User: This site is awkward because it mixes charges of both signs with greasy patches. The target's helices offer R7 and K16 but also D8 and E46, beside the greasy W11 and L15, while a nearby stretch runs L66, V67, D68, H69. A binder has to match each charge and still cover the grease. The target is a DeoR family transcriptional regulator from Haloarcula, possibly one domain of it:
Target: MTKWTSRDKIWNTALKKTDEIRPEAFAHAIGVSERTARDCLETMHESGVLSKQGGKGREPAVYSSLVDHPEAAE
The binder is a nanobody, numbered straight along the chain:
Starting binder: QVQLQESGGGLVQAGGSLRLSCAASGSTISNYNAGWYRQAPGKEREFVATITSGGRTDYADSVKGRFTISRDNAKNTVYLQMNSLKPEDTAVYYCAVWDSSLYYYGRLPYYWGQGTQVTVSS

Structure prediction before any mutation:
């Protein structure tokens, strides 16, 4: 059983997501604080693994994974 | 079209070191982001390390301080130096490259290697 930190949980879950990642809903779905998720998703964007839409001024940020795992759909 | 070939895997005792290489052919990868991922039997593939085209690195918490990703653009190759290896690091290691510069959002073409086995014995 993998013992992920909150950060590792966010990275691994977000990288596998096939639809948009909305930070509030994403944080709730995986059981981490909204602040931790927002900070980590932004870091993932800066690291080139997520695209980012919005996040300027009052627009909420929305992310999508740029990395596709080669495993067939399970 | 980019083809990736990993090498450097093998059997090593706990506490040991290995250096994985990911040689790219078909196109230059200097403008690509690159990463290493791993998958143990019966487990999901998981993130290990990434390096951007500009050289920024990030690591999974489970490998921080032990693993170092690097790139040599002149050799069109990405590396993973793995130190202080543990049995928990046993997995097939895959490299990947992807380019985010051509998309506003969504997926860009990206490529995976075939994987190289790393086995860490106690």
């Amino acid at each position: 059983m993998t013992k992920w930190t909150s950060r590792d949980k966010i990275w691994n879950t977000a990288l596998k997501k096939t639809d948009e990642i909305r930070p509030e809903a994403f944080a709730h779905a995986i059981g981490v604080s909204e602040r931790t998720a927002r900070d980590c998703l932004e870091t993932m964007h800066e690291s080139g693994v997520l695209s980012k839409q919005g996040g300027k001024g009052r627009e909420p940020a929305v992310y999508s994974s740029l990395v596709d795992h080669p495993e067939a759909a399970e | 079209q980019v083809q990736l070939q990993e090498s450097g895997g093998g059997l090593v005792q706990a506490g040991g070191s290995l250096r994985l290489s990911c040689a790219a052919s078909g196109s230059t990868i200097s403008n690509y982001n690159a990463g290493w991922y791993r998958q143990a039997p019966g487990k999901e593939r998981e993130f290990v390390a990434t390096i951007t085209s500009g050289g920024r690195t990030d690591y999974a918490d489970s490998v921080k301080g032990r693993f170092t990703i690097s790139r040599d653009n002149a050799k069109n190759t990405v590396y993973l130096q793995m130190n202080s290896l543990k049995p928990e690091d046993t997995a097939v290691y895959y490299c990947a490259v992807w380019d985010s510069s051509l998309y506003y959002y969504g997926r860009l073409p990206y490529y995976w290697g075939q994987g190289t086995q790393v086995t860490v014995s106690s």
How does it engage the site, and how far can we trust the picture?

Advisor: Structures and outcomes here are all computed; no experiment stands behind them. In the model, binder D58 and D61 pair with target R7, E44 with K16, and R56 with E46. Binder F47 covers W11 and L15. In CDR3, the third variable loop, W98 lies over G48, V49 and V67, while R107 and Y110 meet D68. W112, just after that loop, covers V67, H69 and P70.

User: Take a first variant with two edits, D58->N in CDR2 and Y110->K in CDR3. D58 has its salt bridge with target R7 and also touches W11 and S47; Y110 hydrogen-bonds to D68 and the backbone of H69. What happens?

Advisor: It comes out far behind in the prediction, so the starting design remains the incumbent. The model finds no dependable placement, leaving no new contacts to read. Neutral asparagine cannot keep the salt bridge with R7, which may contribute, but the two edits aren't separated.

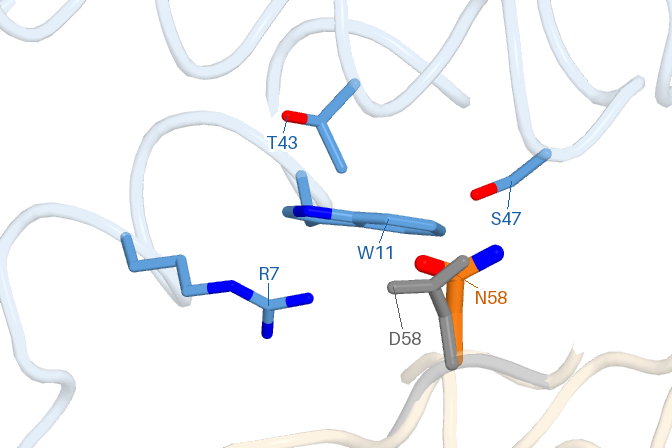
Binder D58->N laid onto the earlier design's pose, near target R7, W11, T43 and S47; old side chain gray, new one orange, target residues blue. These views use one predicted model apiece and draw its polar contacts as dashes; the text follows the consensus of the predictions, so the two can differ.

User: Now R107->E with Y110->H, both in CDR3. R107 makes a salt bridge with target D68, and Y110 sits against the same residue.

Advisor: The modelled interface deteriorates badly, and the incumbent stays. Again the pose is too uncertain to interpret. Glutamate would bring a negative charge towards negative D68, a plausible source of repulsion, though histidine's share is unknown.

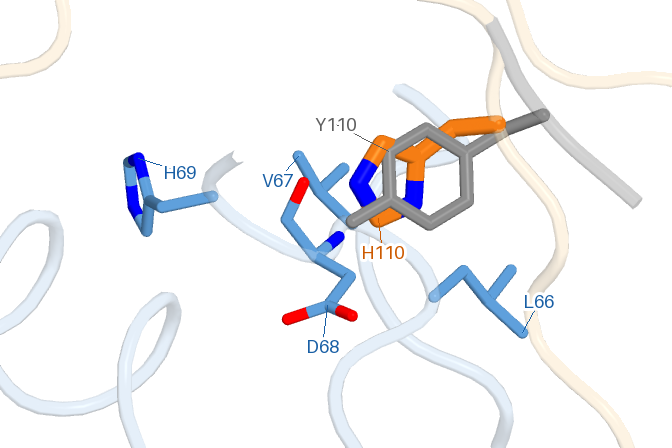
Binder Y110->H laid onto the earlier design's pose, near target L66, V67, D68 and H69.

User: What if Y110 stays aromatic? The variant is Y110->W plus T52->L, where T52 is a CDR2 residue resting on target S47.

Advisor: That ranks far worse than the incumbent, which is kept. With no reliable pose, the contacts don't explain why. Leucine does swap a small polar side chain for a greasy one beside polar S47, but the blame can't be assigned to either edit.

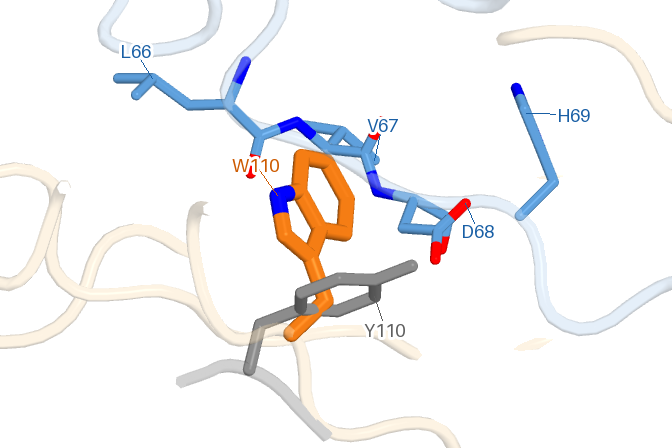
Binder Y110->W laid onto the earlier design's pose, near target L66, V67, D68 and H69.

User: A single edit would be clearer. Try R107->Y, removing the arginine that pairs with D68.

Advisor: Alone, this edit is predicted to weaken binding greatly, so the incumbent holds. The new tyrosine has no trustworthy placement. The likely reason is lost charge: tyrosine is neutral and can't replace the salt bridge to D68.

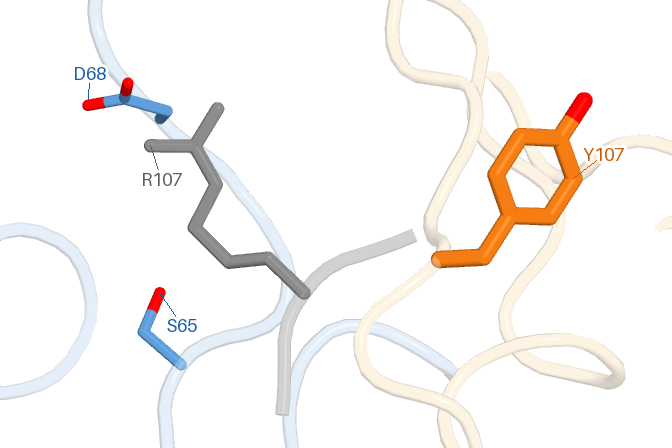
Binder R107->Y laid onto the earlier design's pose, near target S65 and D68.

User: And Y110->L alone? The tyrosine's contacts are with D68 and the backbone of H69.

Advisor: The variant falls far behind the incumbent in the prediction and isn't carried forward. No pose is clear enough to show what leucine does. Its side chain can't hydrogen-bond, so losing the polar contacts with D68 and H69 is a reasonable inference.

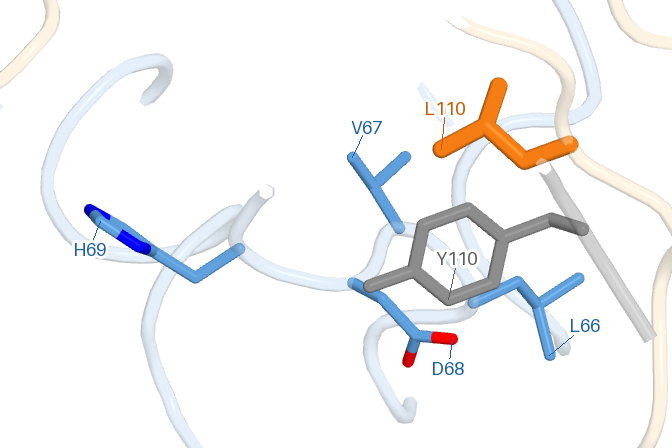
Close-up of binder Y110->L with target L66, V67, D68 and H69.

User: Next door, L108 has no steady contact with the target. Does L108->R matter?

Advisor: Yes, it comes out ahead, and the design with R108 becomes the incumbent. R108 now packs against target L66. Arginine's long chain probably supplies the reach, with a carbon-rich stretch that can lie on a greasy residue.

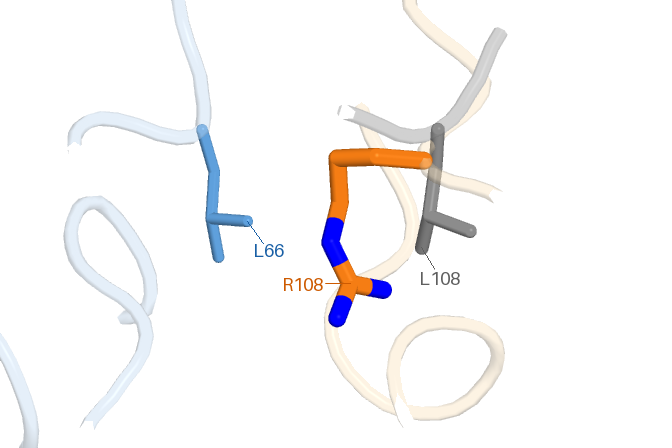
Close-up of binder L108->R with target L66.

User: From that incumbent, try T52->S and Y110->R. T52 still rests on S47, but Y110 now only grazes L66 and D68.

Advisor: The ranking is about level, so the incumbent stays. R110 does form a salt bridge with D68, as opposite charges should, and R108 gains a hydrogen bond to the backbone of S65. S52 makes only slight contact with S47, though binder R56 now packs there. Why the added contacts bring no gain isn't clear.

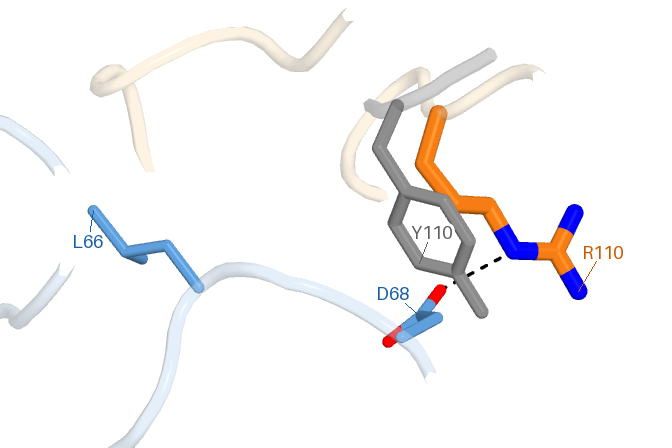
Close-up of binder Y110->R with target L66 and D68.

User: Then a triple: D58->T, R108->L and Y110->H. This removes D58's charge facing R7, returns 108 to leucine, and changes the loosely placed Y110.

Advisor: It ranks far worse, and the incumbent is retained. The model gives no settled pose. Threonine can't form D58's salt bridge with R7, and leucine gives up the arginine at 108; either loss could matter, and this variant can't weigh them.

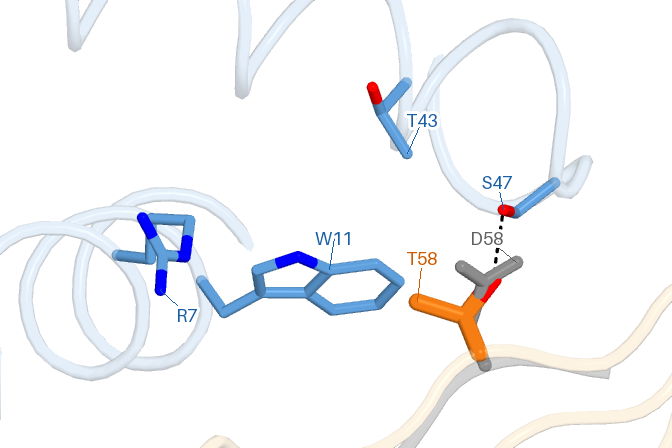
Close-up of binder D58->T with target R7, W11, T43 and S47.

User: How about T52->S, Y103->V and R108->Q? In the incumbent, T52 packs on S47, Y103 lightly touches Q53, and R108 lies on L66.

Advisor: The modelled interface deteriorates, though less drastically, and the incumbent stands. Q108 still packs on L66, V103 has no steady contact, and S52 barely reaches S47, while R56 picks up packing there. Valine's smaller, non-aromatic side chain may cost some coverage, but the edits are not isolated.

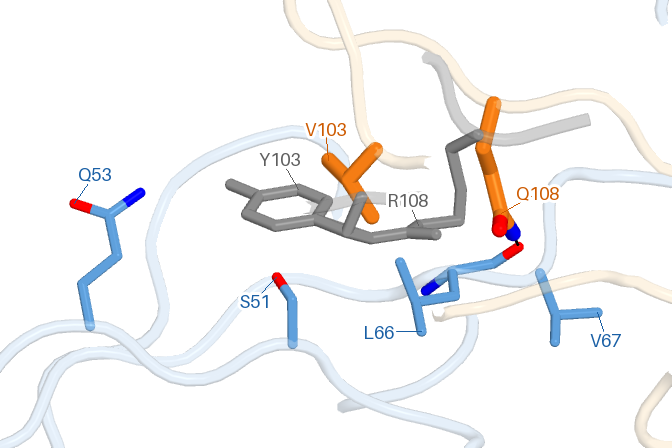
Close-up of binder R108->Q and Y103->V with target S51, Q53, L66 and V67.

User: Another triple: R56->K, S100->L and R108->Y. R56 pairs with E46 and hydrogen-bonds to S47; S100 brushes G48 and L66; R108 packs on L66.

Advisor: This one is far behind in the prediction, so nothing changes in the incumbent. Its pose can't be relied on. Lysine keeps the positive charge at 56, so lost charge there isn't an adequate explanation, and the contacts offer no firmer one.

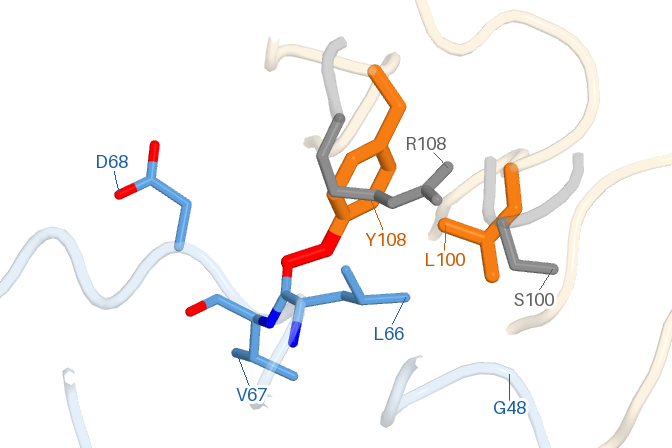
Close-up of binder R108->Y and S100->L with target G48, L66, V67 and D68.

User: Suppose the charge at 56 is reversed, R56->D, together with Y59->W. Y59 reaches target R7 through its own backbone.

Advisor: Binding is predicted to weaken greatly, and the incumbent remains. No confident contacts emerge. Aspartate would face E46 with a like charge, so repulsion is a likely contributor, but tryptophan's effect can't be split off.

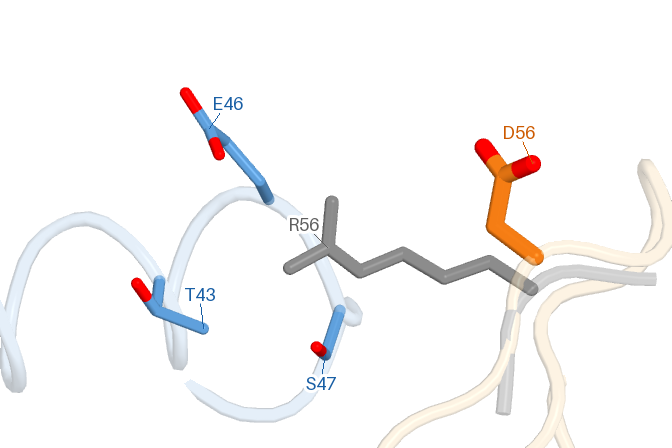
Close-up of binder R56->D with target T43, E46 and S47.

User: Back to CDR3, with W98->I, Y104->L and Y110->M. W98 covers G48, V49 and V67 and hydrogen-bonds to the backbone of G48; Y104 has no steady contact; Y110 is only grazing L66 and D68.

Advisor: The modelled interface improves, and all three edits join R108 in a new incumbent. I98 packs on L66, M110 on V67 and D68, and L104 still touches nothing steadily. Elsewhere, E44 packs on K16 and T50 on W11. Greasy side chains at 98 and 110 plausibly suit L66 and V67, but the gain belongs to the set.

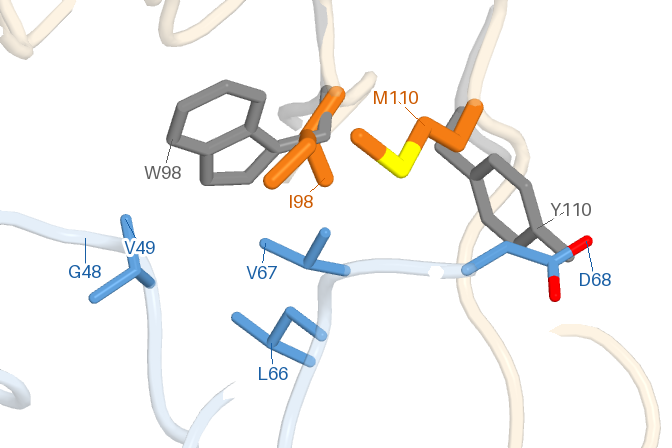
Close-up of binder W98->I and Y110->M with target G48, V49, L66, V67 and D68.

User: Does adding a charge in CDR1 help? The edit is N31->D, at a residue without steady target contact.

Advisor: There is essentially no change, so the incumbent is kept. D31 also lacks a steady contact, which fits the flat result. The backbone of S62 gains a hydrogen bond to D8, without a visible benefit.

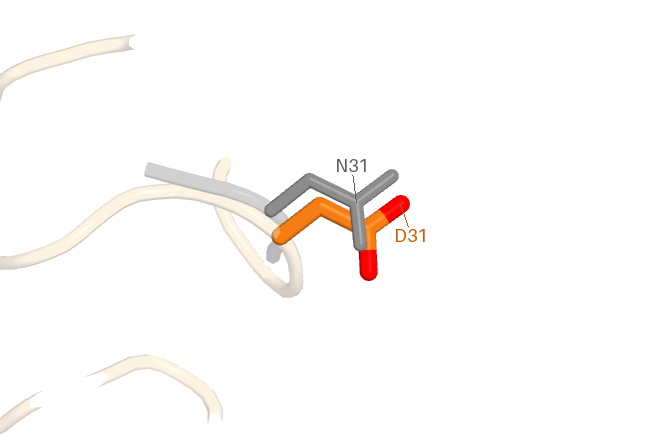
Close-up of binder N31->D; no target residue is close enough to be drawn.

User: Now R108->Q by itself, on the incumbent where R108 packs against L66.

Advisor: It ranks far worse, and R108 stays. The model offers no secure pose for the glutamine. Since glutamine is shorter and uncharged, the loss of arginine's reach or charge is the likely problem.

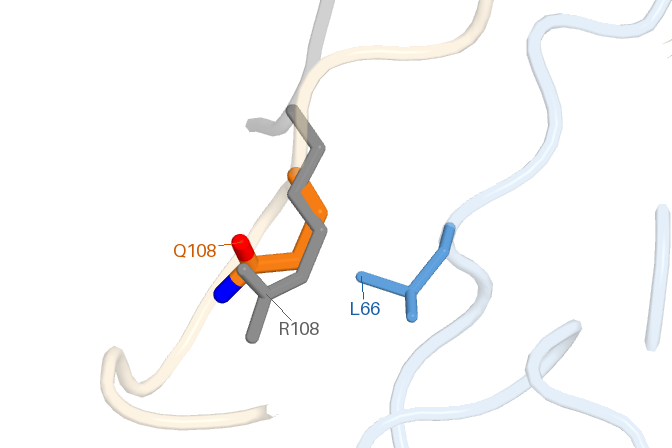
Close-up of binder R108->Q with target L66.

User: What about trimming the loop with S100->A and M110->A? S100 has no steady contact, while M110 packs on V67 and D68.

Advisor: The pair comes out ahead and becomes the incumbent. A110 barely touches L66, V67 and D68, yet I98 gains packing on V67, and Y103 both packs on and hydrogen-bonds to S64. A smaller residue at 110 may leave room for these neighbours, though S100->A could share the credit.

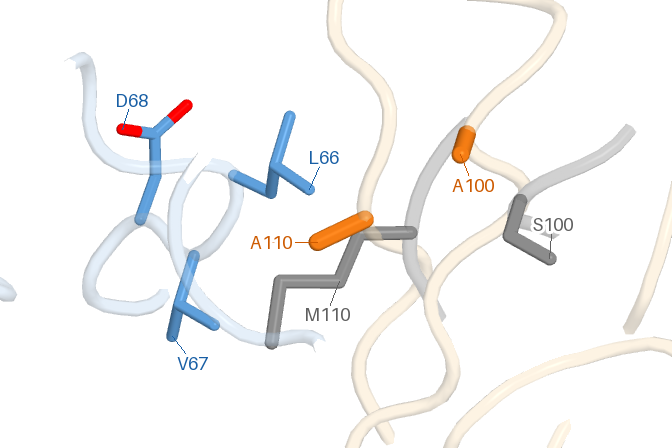
Close-up of binder M110->A and S100->A with target L66, V67 and D68.

User: Then test A110->M again, with L102->D and T28->S. Neither L102 nor T28 has a steady contact, and A110 touches its surroundings only lightly.

Advisor: That ranks worse, so A110, L102 and T28 are kept. M110 packs on V67 and R108 on L66, but I98 loses V67, and Y103 loses S51 and its hydrogen bond to S64. The bulkier methionine may disturb its neighbours; the other edits leave that unproven.

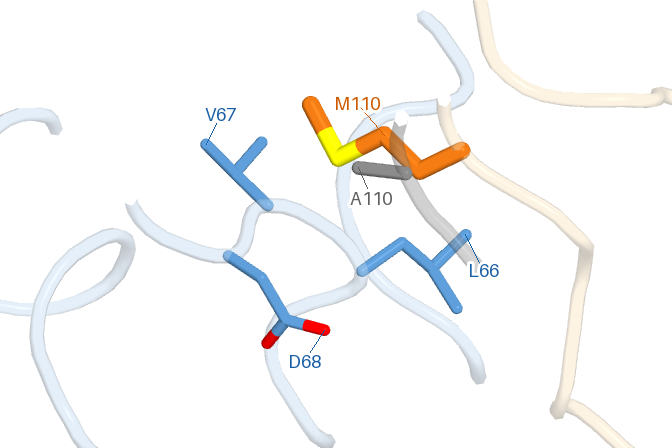
Close-up of binder A110->M with target L66, V67 and D68.

User: Drop the CDR1 edit, then, and keep just L102->D and A110->M. Is the picture different?

Advisor: Not in direction: this too falls behind the incumbent. M110 packs on V67 and D68, and R108 on L66, while Y37 and I98 lose V67 and Y103 loses S51. So T28->S isn't needed for the decline. Methionine's bulk remains a suspect, but D102 comes with it both times.

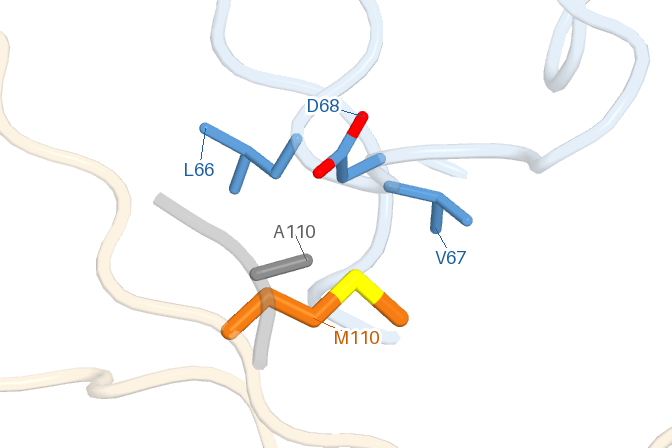
Close-up of binder A110->M with target L66, V67 and D68.

User: Which design stands at the end, and what does this target want from a binder?

Advisor: The best is the one carrying L108->R, W98->I, Y104->L, Y110->A and S100->A, predicted to be far stronger than the start:
Final binder: QVQLQESGGGLVQAGGSLRLSCAASGSTISNYNAGWYRQAPGKEREFVATITSGGRTDYADSVKGRFTISRDNAKNTVYLQMNSLKPEDTAVYYCAVIDASLYLYGRRPAYWGQGTQVTVSS

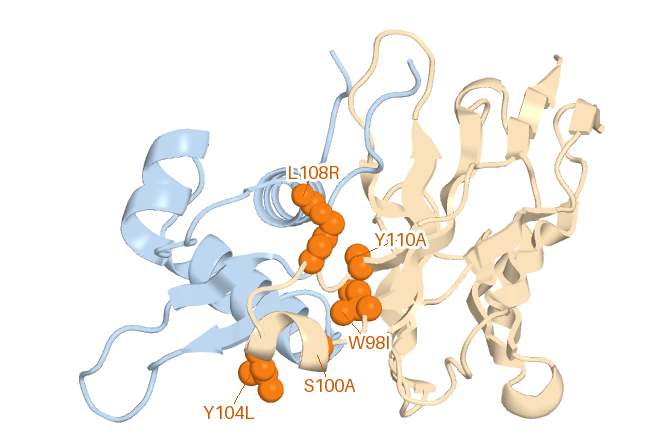
The whole final complex, target pale blue and binder pale orange, with side chains that differ from the start as orange spheres.

User: And the lessons by position?

Advisor: The predictions favor matching charges along the helices: acids at binder 58 and 61 for target R7, E44 for K16, and R56 for E46. Both replacements at 58 and both at 56 fall far behind, but always with other edits. F47 supplies the greasy cover for W11 and L15, and W112 covers V67, H69 and P70; neither is tested by an edit.

In CDR3, arginine at 108 has the clearest support: gaining it alone helps, and replacing it alone with glutamine hurts badly. In the final model it pairs with D68. R107 held that role at the start, where R107->Y alone is costly; it has no listed contact at the end, so its later importance is untested.

Isoleucine at 98 suits V49, L66 and V67, and Y103 adds packing and a hydrogen bond at S64, though neither residue's value is isolated. Position 110 depends on context. Tyrosine is favored at the start, but once R108 is present, arginine is tolerated, and methionine and then alanine appear in improved combinations.

What to avoid, on these predictions, is an acid facing E46 or D68, a neutral residue in place of R108, and bulk at 110 that may disturb I98 and Y103. More contacts don't guarantee a better rank, and whether any of these designs really binds is unknown.